The target is signal peptidase I from Actinomycetes.

Target sequence: MSIAAGNAFEDGSPYRGWIVGNFIEPADNVRNSSDVEIKWGVHKAGEERAEWTTGETRTSIMFLISGHFVQKLPDREVELAKPGDYVMWGPGVLHAWQALEDSTMLTVRWGAS

Starting nanobody, numbered sequentially along the chain: QVQLQESGGGLVQPGGSLRLSCAASGFTVSSATMSWVRQAPGEGREWVSSIFATGGSIYYADSVKGRFTIARDNVKNTLYLLMDSLKSDDTAVYYCAKIPSVTGSRPSPTYWGQGTQVTVSS

Modelled complex:
């Protein structure tokens, strides 16, 4: 299937917000990709990832679509407050986060090894 | 102007305890993101622990989790690292840092103290 169109929130719901990745069914869907993963993340105010993430081999970028969001890294805290604000990190970088308001985030990651 | 001064390092036996202090001036510790970072002889800097301005959340490196405690005293404007169950691998210079909160395109600098030596040997 060479074309897909829809709504990211609705289409990501079966996959915990992920709309592109090698887990998308059916396997011939153009959204099925081994090269990149894309997530539409919807978070309520106060929602957080309290534990550091480990083991991610991809490069990641996260954009604020709407709301107010904080990415926590060992060497900095990145506040995303204006639509289009982003944070990008490489493989293995520890991070956590917290939504300060109801927030919508777009995450893209690639380069698994 | 931001200034950080560490103290409390010293020589201790394995299994011992130390409390490091980082006296801060030029900003309020309770409203800043603060870190401890260590550097062993001939090694790069290793992140140890952070306490974040947003939410006051606290994180530890796996190598120290359960043994070290980061804390702050708002009255004394001081950051602490309480180190228990010390091992020879913990021997390092320990640095206090005020790490940046980044908004917009221009990064703020990290501010470092001068460091305090911790030596764990029998």
């Amino acid at each position: 299937m060479s074309i897909a169109a829809g709504n990211a929130f609705e289409d990501g719901s079966p996959y915990r917000g992920w709309i592109v990745g090698n887990f998308i069914e059916p396997a011939d869907n153009v959204r099925n990709s081994s090269d990149v993963e894309i997530k539409w993340g919807v978070h309520k105010a106060g929602e957080e990832r309290a534990e550091w993430t480990t083991g991610e081999t991809r490069t990641s970028i996260m954009f604020l679509i709407s709301g107010h969001f904080v990415q926590k890294l060992p060497d900095r805290e990145v506040e995303l407050a204006k639509p289009g604000d982003y944070v990008m990190w490489g493989p293995g970088v520890l991070h956590a986060w917290q939504a300060l308001e109801d927030s919508t985030m777009l995450t893209v990651r690639w380069g698994a090894s | 102007q931001v200034q950080l001064q560490e103290s409390g390092g010293g020589l201790v036996q394995p299994g011992g305890s130390l409390r490091l202090s980082c006296a801060a001036s030029g900003f309020t510790v309770s409203s800043a993101t603060m870190s401890w970072v260590r550097q062993a002889p001939g090694e790069g800097r290793e992140w140890v622990s952070s306490i974040f301005a947003t939410g006051g959340s606290i994180y530890y490196a796996d190598s120290v989790k359960g043994r070290f405690t980061i804390a702050r005293d708002n009255v004394k404007n001081t950051l602490y690292l309480l180190m228990d169950s010390l091992k020879s691998d913990d021997t390092a210079v320990y640095y206090c840092a005020k790490i940046p909160s980044v908004t917009g395109s221009r990064p703020s600098p990290t501010y470092w103290g001068q460091g305090t030596q911790v030596t764990v040997s029998s």

Every structure and every change in binding here is computed rather than measured.

## Mutant 1: V102A

With V102A in CDR3, the binder is predicted to bind the target less tightly. The valine's backbone hydrogen-bonds to the backbone of target E77 and E79. Alanine could in principle do the same, yet this mutant cannot be placed reliably on the target. Perhaps valine's preference for an extended backbone supports the pairing. The starting design remains our template, the best so far, on which the next mutant is built.

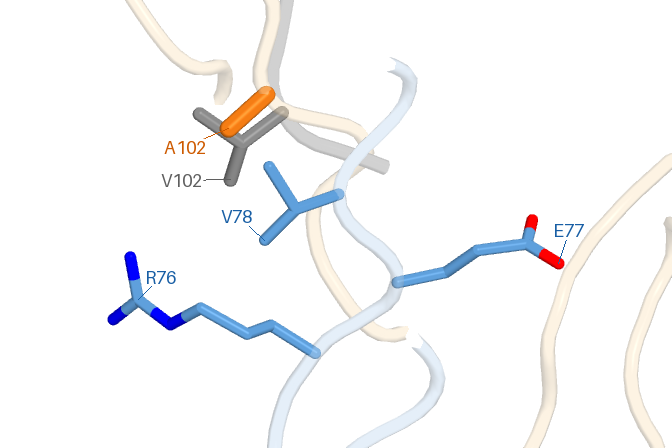
V102A, with the old side chain in gray, the new one in orange, and target R76, E77 and V78 in blue. These views use one predicted model apiece and draw its polar contacts as dashes; the text follows the consensus of the predictions, so the two can differ.

## Mutant 2: T54V

T54V, in CDR2, is expected to leave affinity about where it was. Replacing the hydroxyl with a methyl trades a side-chain hydrogen bond to target E77 for simple contact. The residue still rests against target V70 and K72, and its backbone hydrogen bonds survive. So the hydroxyl seems dispensable, but with no gain, the template keeps threonine.

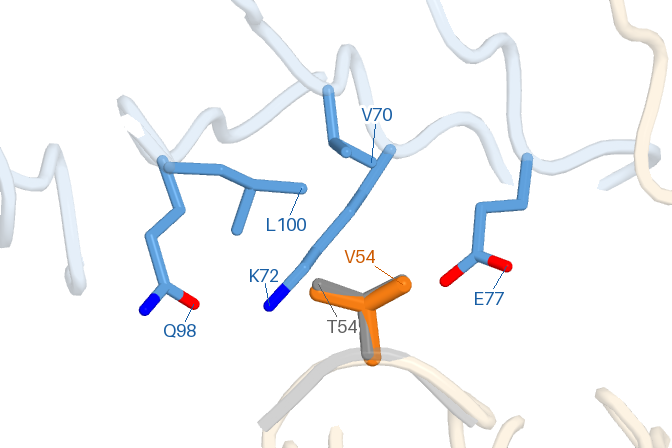
T54V among target V70, K72, E77, Q98 and L100.

## Mutant 3: F52M

Next is F52M, also in CDR2: a large predicted step back from the template. The phenylalanine ring nestles among target W52, K72, L73 and E77. With methionine there is no trustworthy model of the complex, so we can only infer that a flexible chain is a poor substitute for that broad, rigid ring.

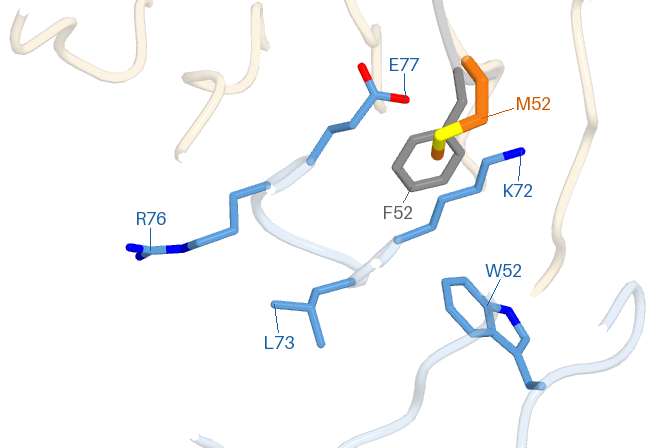
F52M laid onto the template's pose, beside target W52, K72, L73, R76 and E77.

## Mutant 4: T33S

Introduce T33S in CDR1 and what you get is an improvement in predicted binding. Threonine hydrogen-bonds to target E77, whereas serine hardly reaches it in this model. Nearby, though, binder S35 gains a hydrogen bond to the backbone of target P74. Losing a methyl may let this face of the nanobody settle better. T33S joins the template.

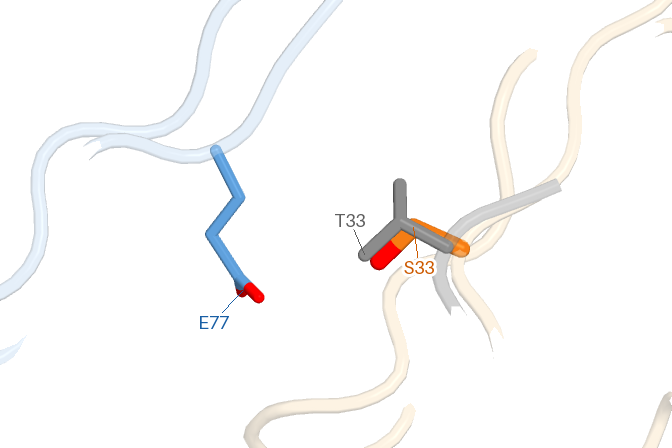
T33S next to target E77.

## Mutant 5: I99L/P100G

Following I99L/P100G in CDR3, the binder is modelled as binding more weakly. Leucine keeps the isoleucine's contacts with target D75 and R76 and adds P74. Glycine keeps the proline's backbone bond to target E77 but no longer meets R76. Further along, binder S101 loses its hydrogen bond to target E77, while binder T103 gains one to the backbone of target E79. A looser loop is a plausible cause, although we cannot separate the two edits.

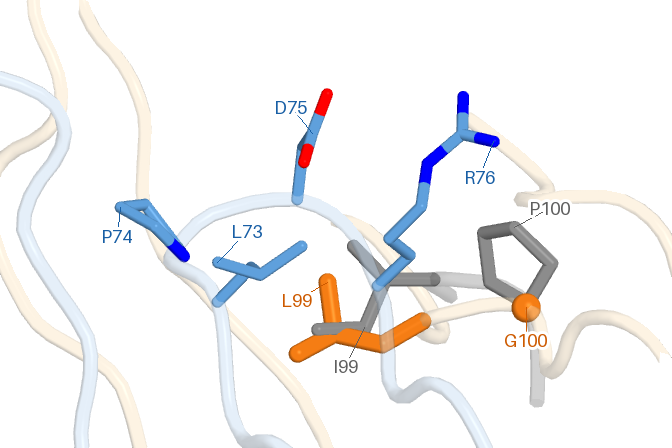
I99L/P100G alongside target L73, P74, D75 and R76.

## Mutant 6: A53R/T54V

With A53R/T54V in CDR2, the binder is predicted to hold the target more tightly. Alanine only grazes target E77; arginine lies along it and forms salt bridges with both E77 and E79. Valine gives up the hydroxyl's hydrogen bond but sits against target V70, K72 and E77. Since T54V alone made little difference, the arginine is the likelier contributor, though that comparison used an earlier template. Both edits carry forward.

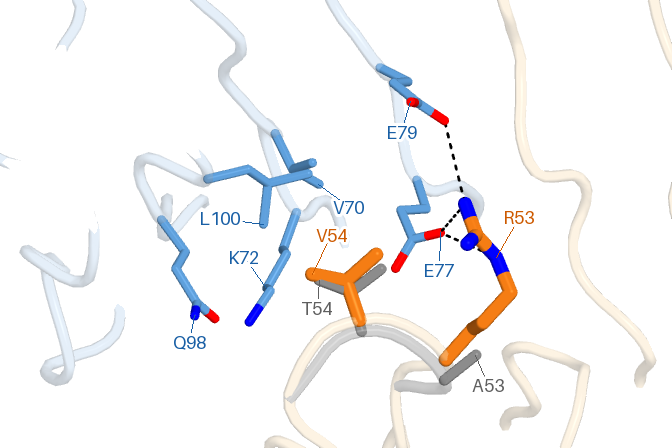
A53R/T54V with target V70, K72, E77 and E79.

## Mutant 7: Y59V

Y59V, in CDR2, is expected to lower affinity. Tyrosine spans target W52 and A96, while the shorter valine reaches only W52. Binder F52 also loses touch with target E77. This patch seems to need the reach of the ring, and tyrosine stays.

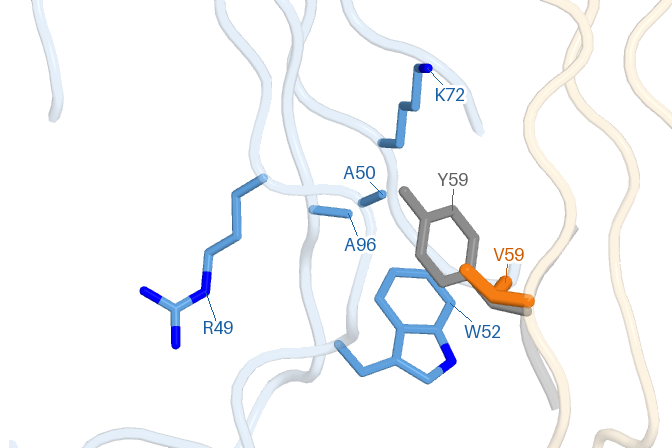
Y59V near target R49, A50, W52, K72 and A96.

## Mutant 8: P100Q

Now P100Q, in CDR3: a computed regression from the template. The backbone hydrogen bond to target E77 remains, but the proline's contact with target R76 goes, and binder R53 no longer lies against target E77. Because this edit comes alone, we can say that the proline itself matters, probably by holding the loop in shape while offering a compact surface to the target.

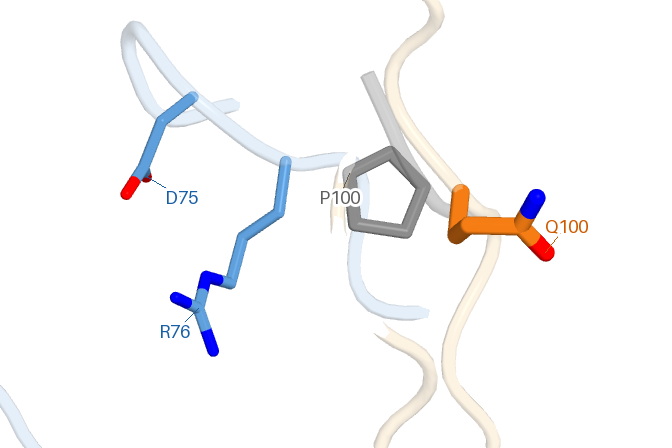
P100Q beside target D75 and R76.

## Mutant 9: S50P/Y59K

Put S50P/Y59K into CDR2 and you get a steep decline in predicted binding. Proline touches target P74 but cannot donate the serine's hydrogen bond to its backbone. Lysine stays against target W52 and bonds to the backbone of target A50, but loses A96.

The changes spread. Binder S35 also loses its bond to target P74, and the binder's framework W47 leaves target W52 and L94. New contacts with target D75 and L100 apparently do not compensate. Proline may distort the binder's strand, but either edit could contribute.

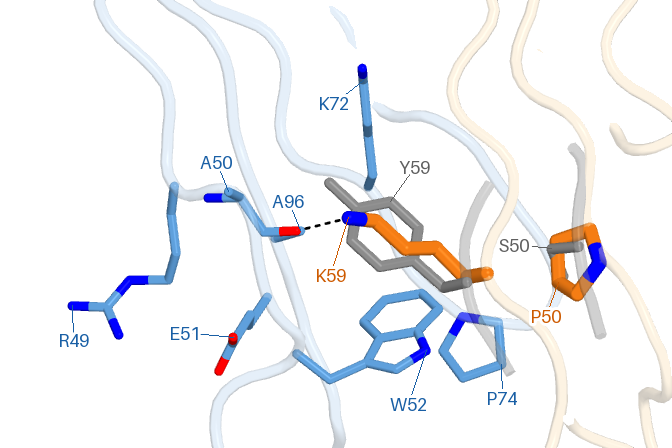
S50P/Y59K with target A50, W52, P74 and A96.

## Mutant 10: V54K

Following V54K in CDR2, the binder is predicted to bind more weakly. Lysine makes a salt bridge to target E79 and touches target L100. In exchange, it gives up the valine's fit against target V70, K72 and E77, along with a backbone hydrogen bond to E77. Binder R53 also stops lying along that glutamate. A compact fit seems worth more here than an extra charge pair.

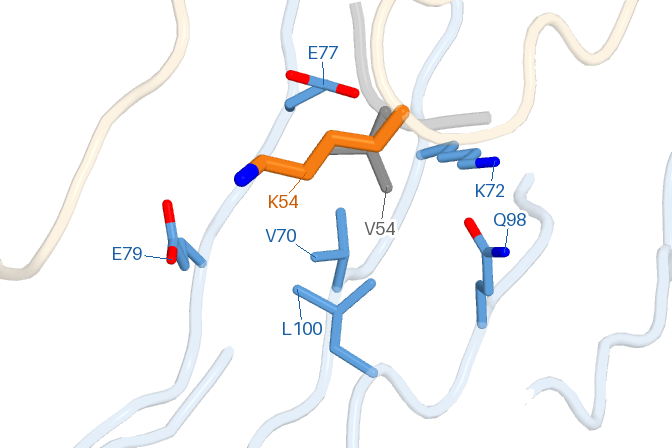
V54K among target V70, K72, E77, E79 and L100.

## Mutant 11: R53H/S101H

With R53H/S101H, spanning CDR2 and CDR3, the modelled binder holds on about as tightly as before. H53 loses the arginine's salt bridges and only brushes target E77. Meanwhile H101 touches and hydrogen-bonds to both target E77 and E79, where serine bonded to E77 alone. The loss and gain may cancel, suggesting that either loop can engage these glutamates. The template is unchanged.

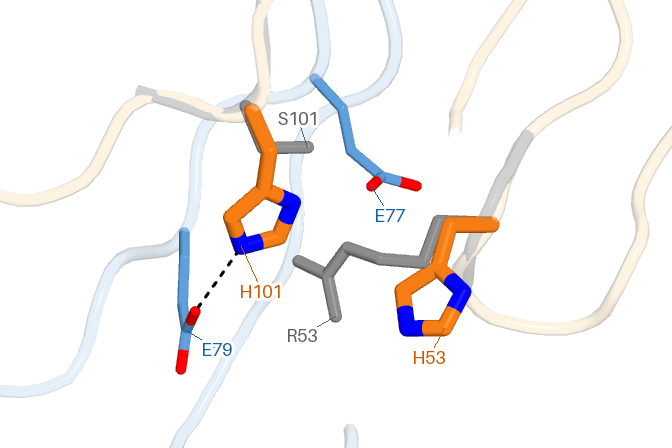
R53H/S101H with target E77 and E79.

## Mutant 12: S33K/P100N

S33K/P100N, in CDR1 and CDR3, is expected to lower affinity sharply. In the current template, binder S33 does hydrogen-bond to target E77, and binder P100 rests on target R76. The mutant has no dependable placement, so there are no new contacts to read. Lysine may be too large for the serine's space, and losing the proline has already proved costly alone.

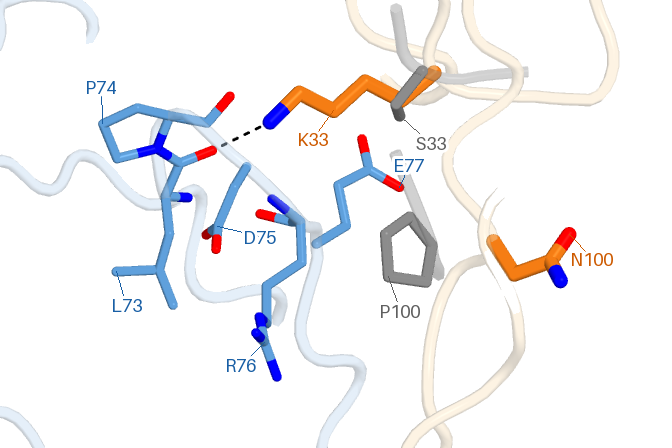
S33K/P100N near target L73, P74, D75, R76 and E77.

## Mutant 13: V54D/P100Y

Take V54D/P100Y, in CDR2 and CDR3: a large predicted regression from the template. Aspartate forms a salt bridge with target K72 but loses the valine's snug fit and backbone hydrogen bonds. Tyrosine preserves the proline's contacts with target R76 and E77. Elsewhere, binder S35 and S101 lose their hydrogen bonds, and binder F52 parts from target L73. The pair seems to unsettle much of the interface.

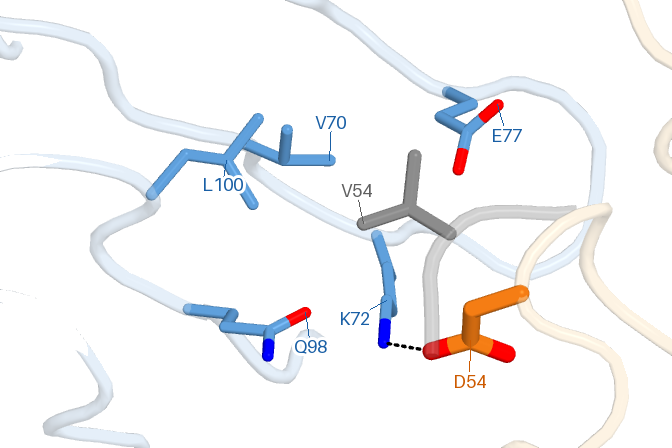
V54D among target V70, K72, E77, Q98 and L100.

## Mutant 14: Y59L/P100R

Introduce Y59L/P100R, again in CDR2 and CDR3, and you get a large drop in computed binding. Leucine meets target E51 and W52 but misses A96, which tyrosine reached. Arginine retains the proline's contacts, yet brings a positive charge close to target R76. Target E77 also loses its hydrogen bond from binder S101 and its close fit with binder R53. Repulsion, a freer loop and the missing aromatic ring could all play a part.

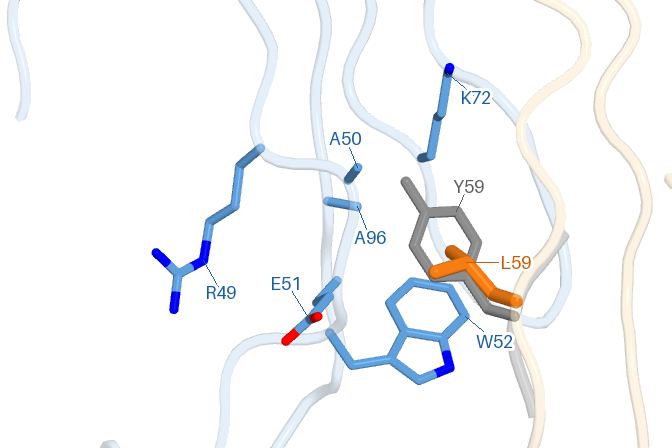
Y59L beside target A50, E51, W52 and A96.

## Mutant 15: P100T

Following P100T in CDR3, the binder is predicted to bind far more weakly. As with glutamine, the backbone bond to target E77 persists while contact with target R76 disappears. Binder F52 also loses target L73, and target E77 loses both its snug contact with binder V54 and its hydrogen bond from binder S101. Those wider losses fit the idea that proline helps position its neighbours.

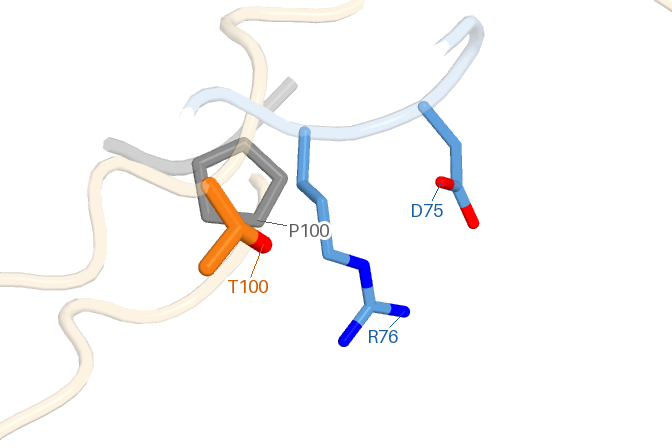
P100T next to target D75 and R76.

## Mutant 16: S101E/T103R

With S101E/T103R in CDR3, the binder is predicted to bind more tightly. Threonine scarcely meets target E79, whereas arginine lies against it and forms a salt bridge. Glutamate, however, replaces the serine's hydrogen bond to target E77 with a nearby like charge, which looks unfavorable. The salt bridge may outweigh that cost, but neither edit is tested alone. Both enter the template.

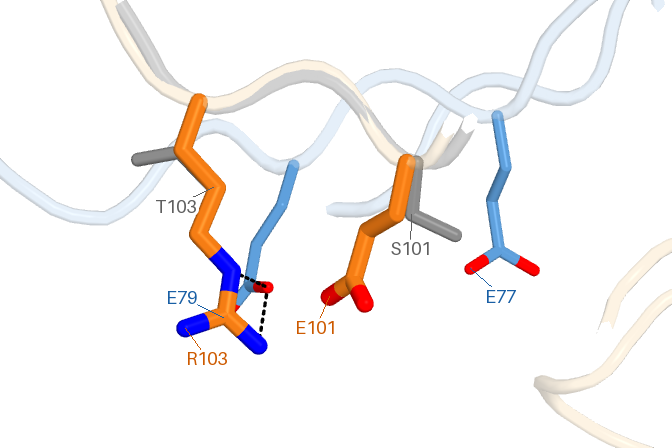
S101E/T103R with target E77 and E79.

## What this target wants

The best design overall carries T33S/A53R/T54V/S101E/T103R. It is predicted to bind far better than the start, and its interface is modelled with confidence.

Final sequence: QVQLQESGGGLVQPGGSLRLSCAASGFTVSSASMSWVRQAPGEGREWVSSIFRVGGSIYYADSVKGRFTIARDNVKNTLYLLMDSLKSDDTAVYYCAKIPEVRGSRPSPTYWGQGTQVTVSS

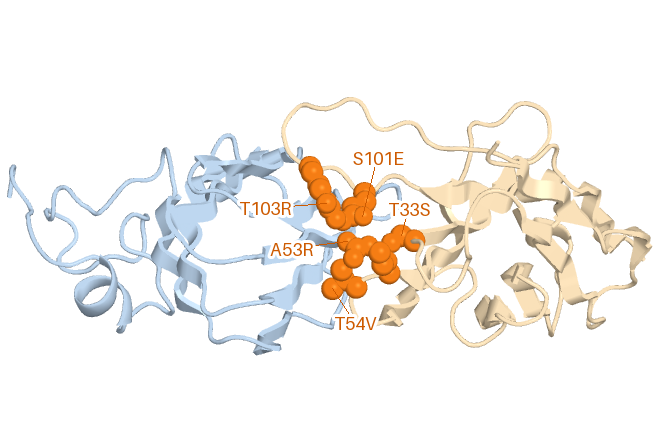
The whole final complex, with the target pale blue, the binder pale orange, and side chains that differ from the start as orange spheres.

So what do the predictions favor? First, aromatic side chains around target W52, supplied by binder W47, F52 and Y59, although W47 was never varied. Beside them, binder S35 and S50 offer small hydroxyl groups to the backbone of target P74.

Second, they favor a CDR3 that pairs backbone to backbone with the target strand at E77 and E79, with proline at binder position 100 and valine at 102. Every mutant lacking that proline fares worse.

Third, they favor positive or hydrogen-bonding partners for those two target glutamates, best supplied here by designs with arginine at binder positions 53 and 103. Binder E101 accompanies R103, and its own value is unknown. Binder position 33 does best with a small serine, and 54 with a compact, branched valine or threonine.

The predictions argue against swapping the binder's rings at 52 and 59 for aliphatic chains, or putting a charge at 54. A new salt bridge there does not appear to repay the close fit it displaces.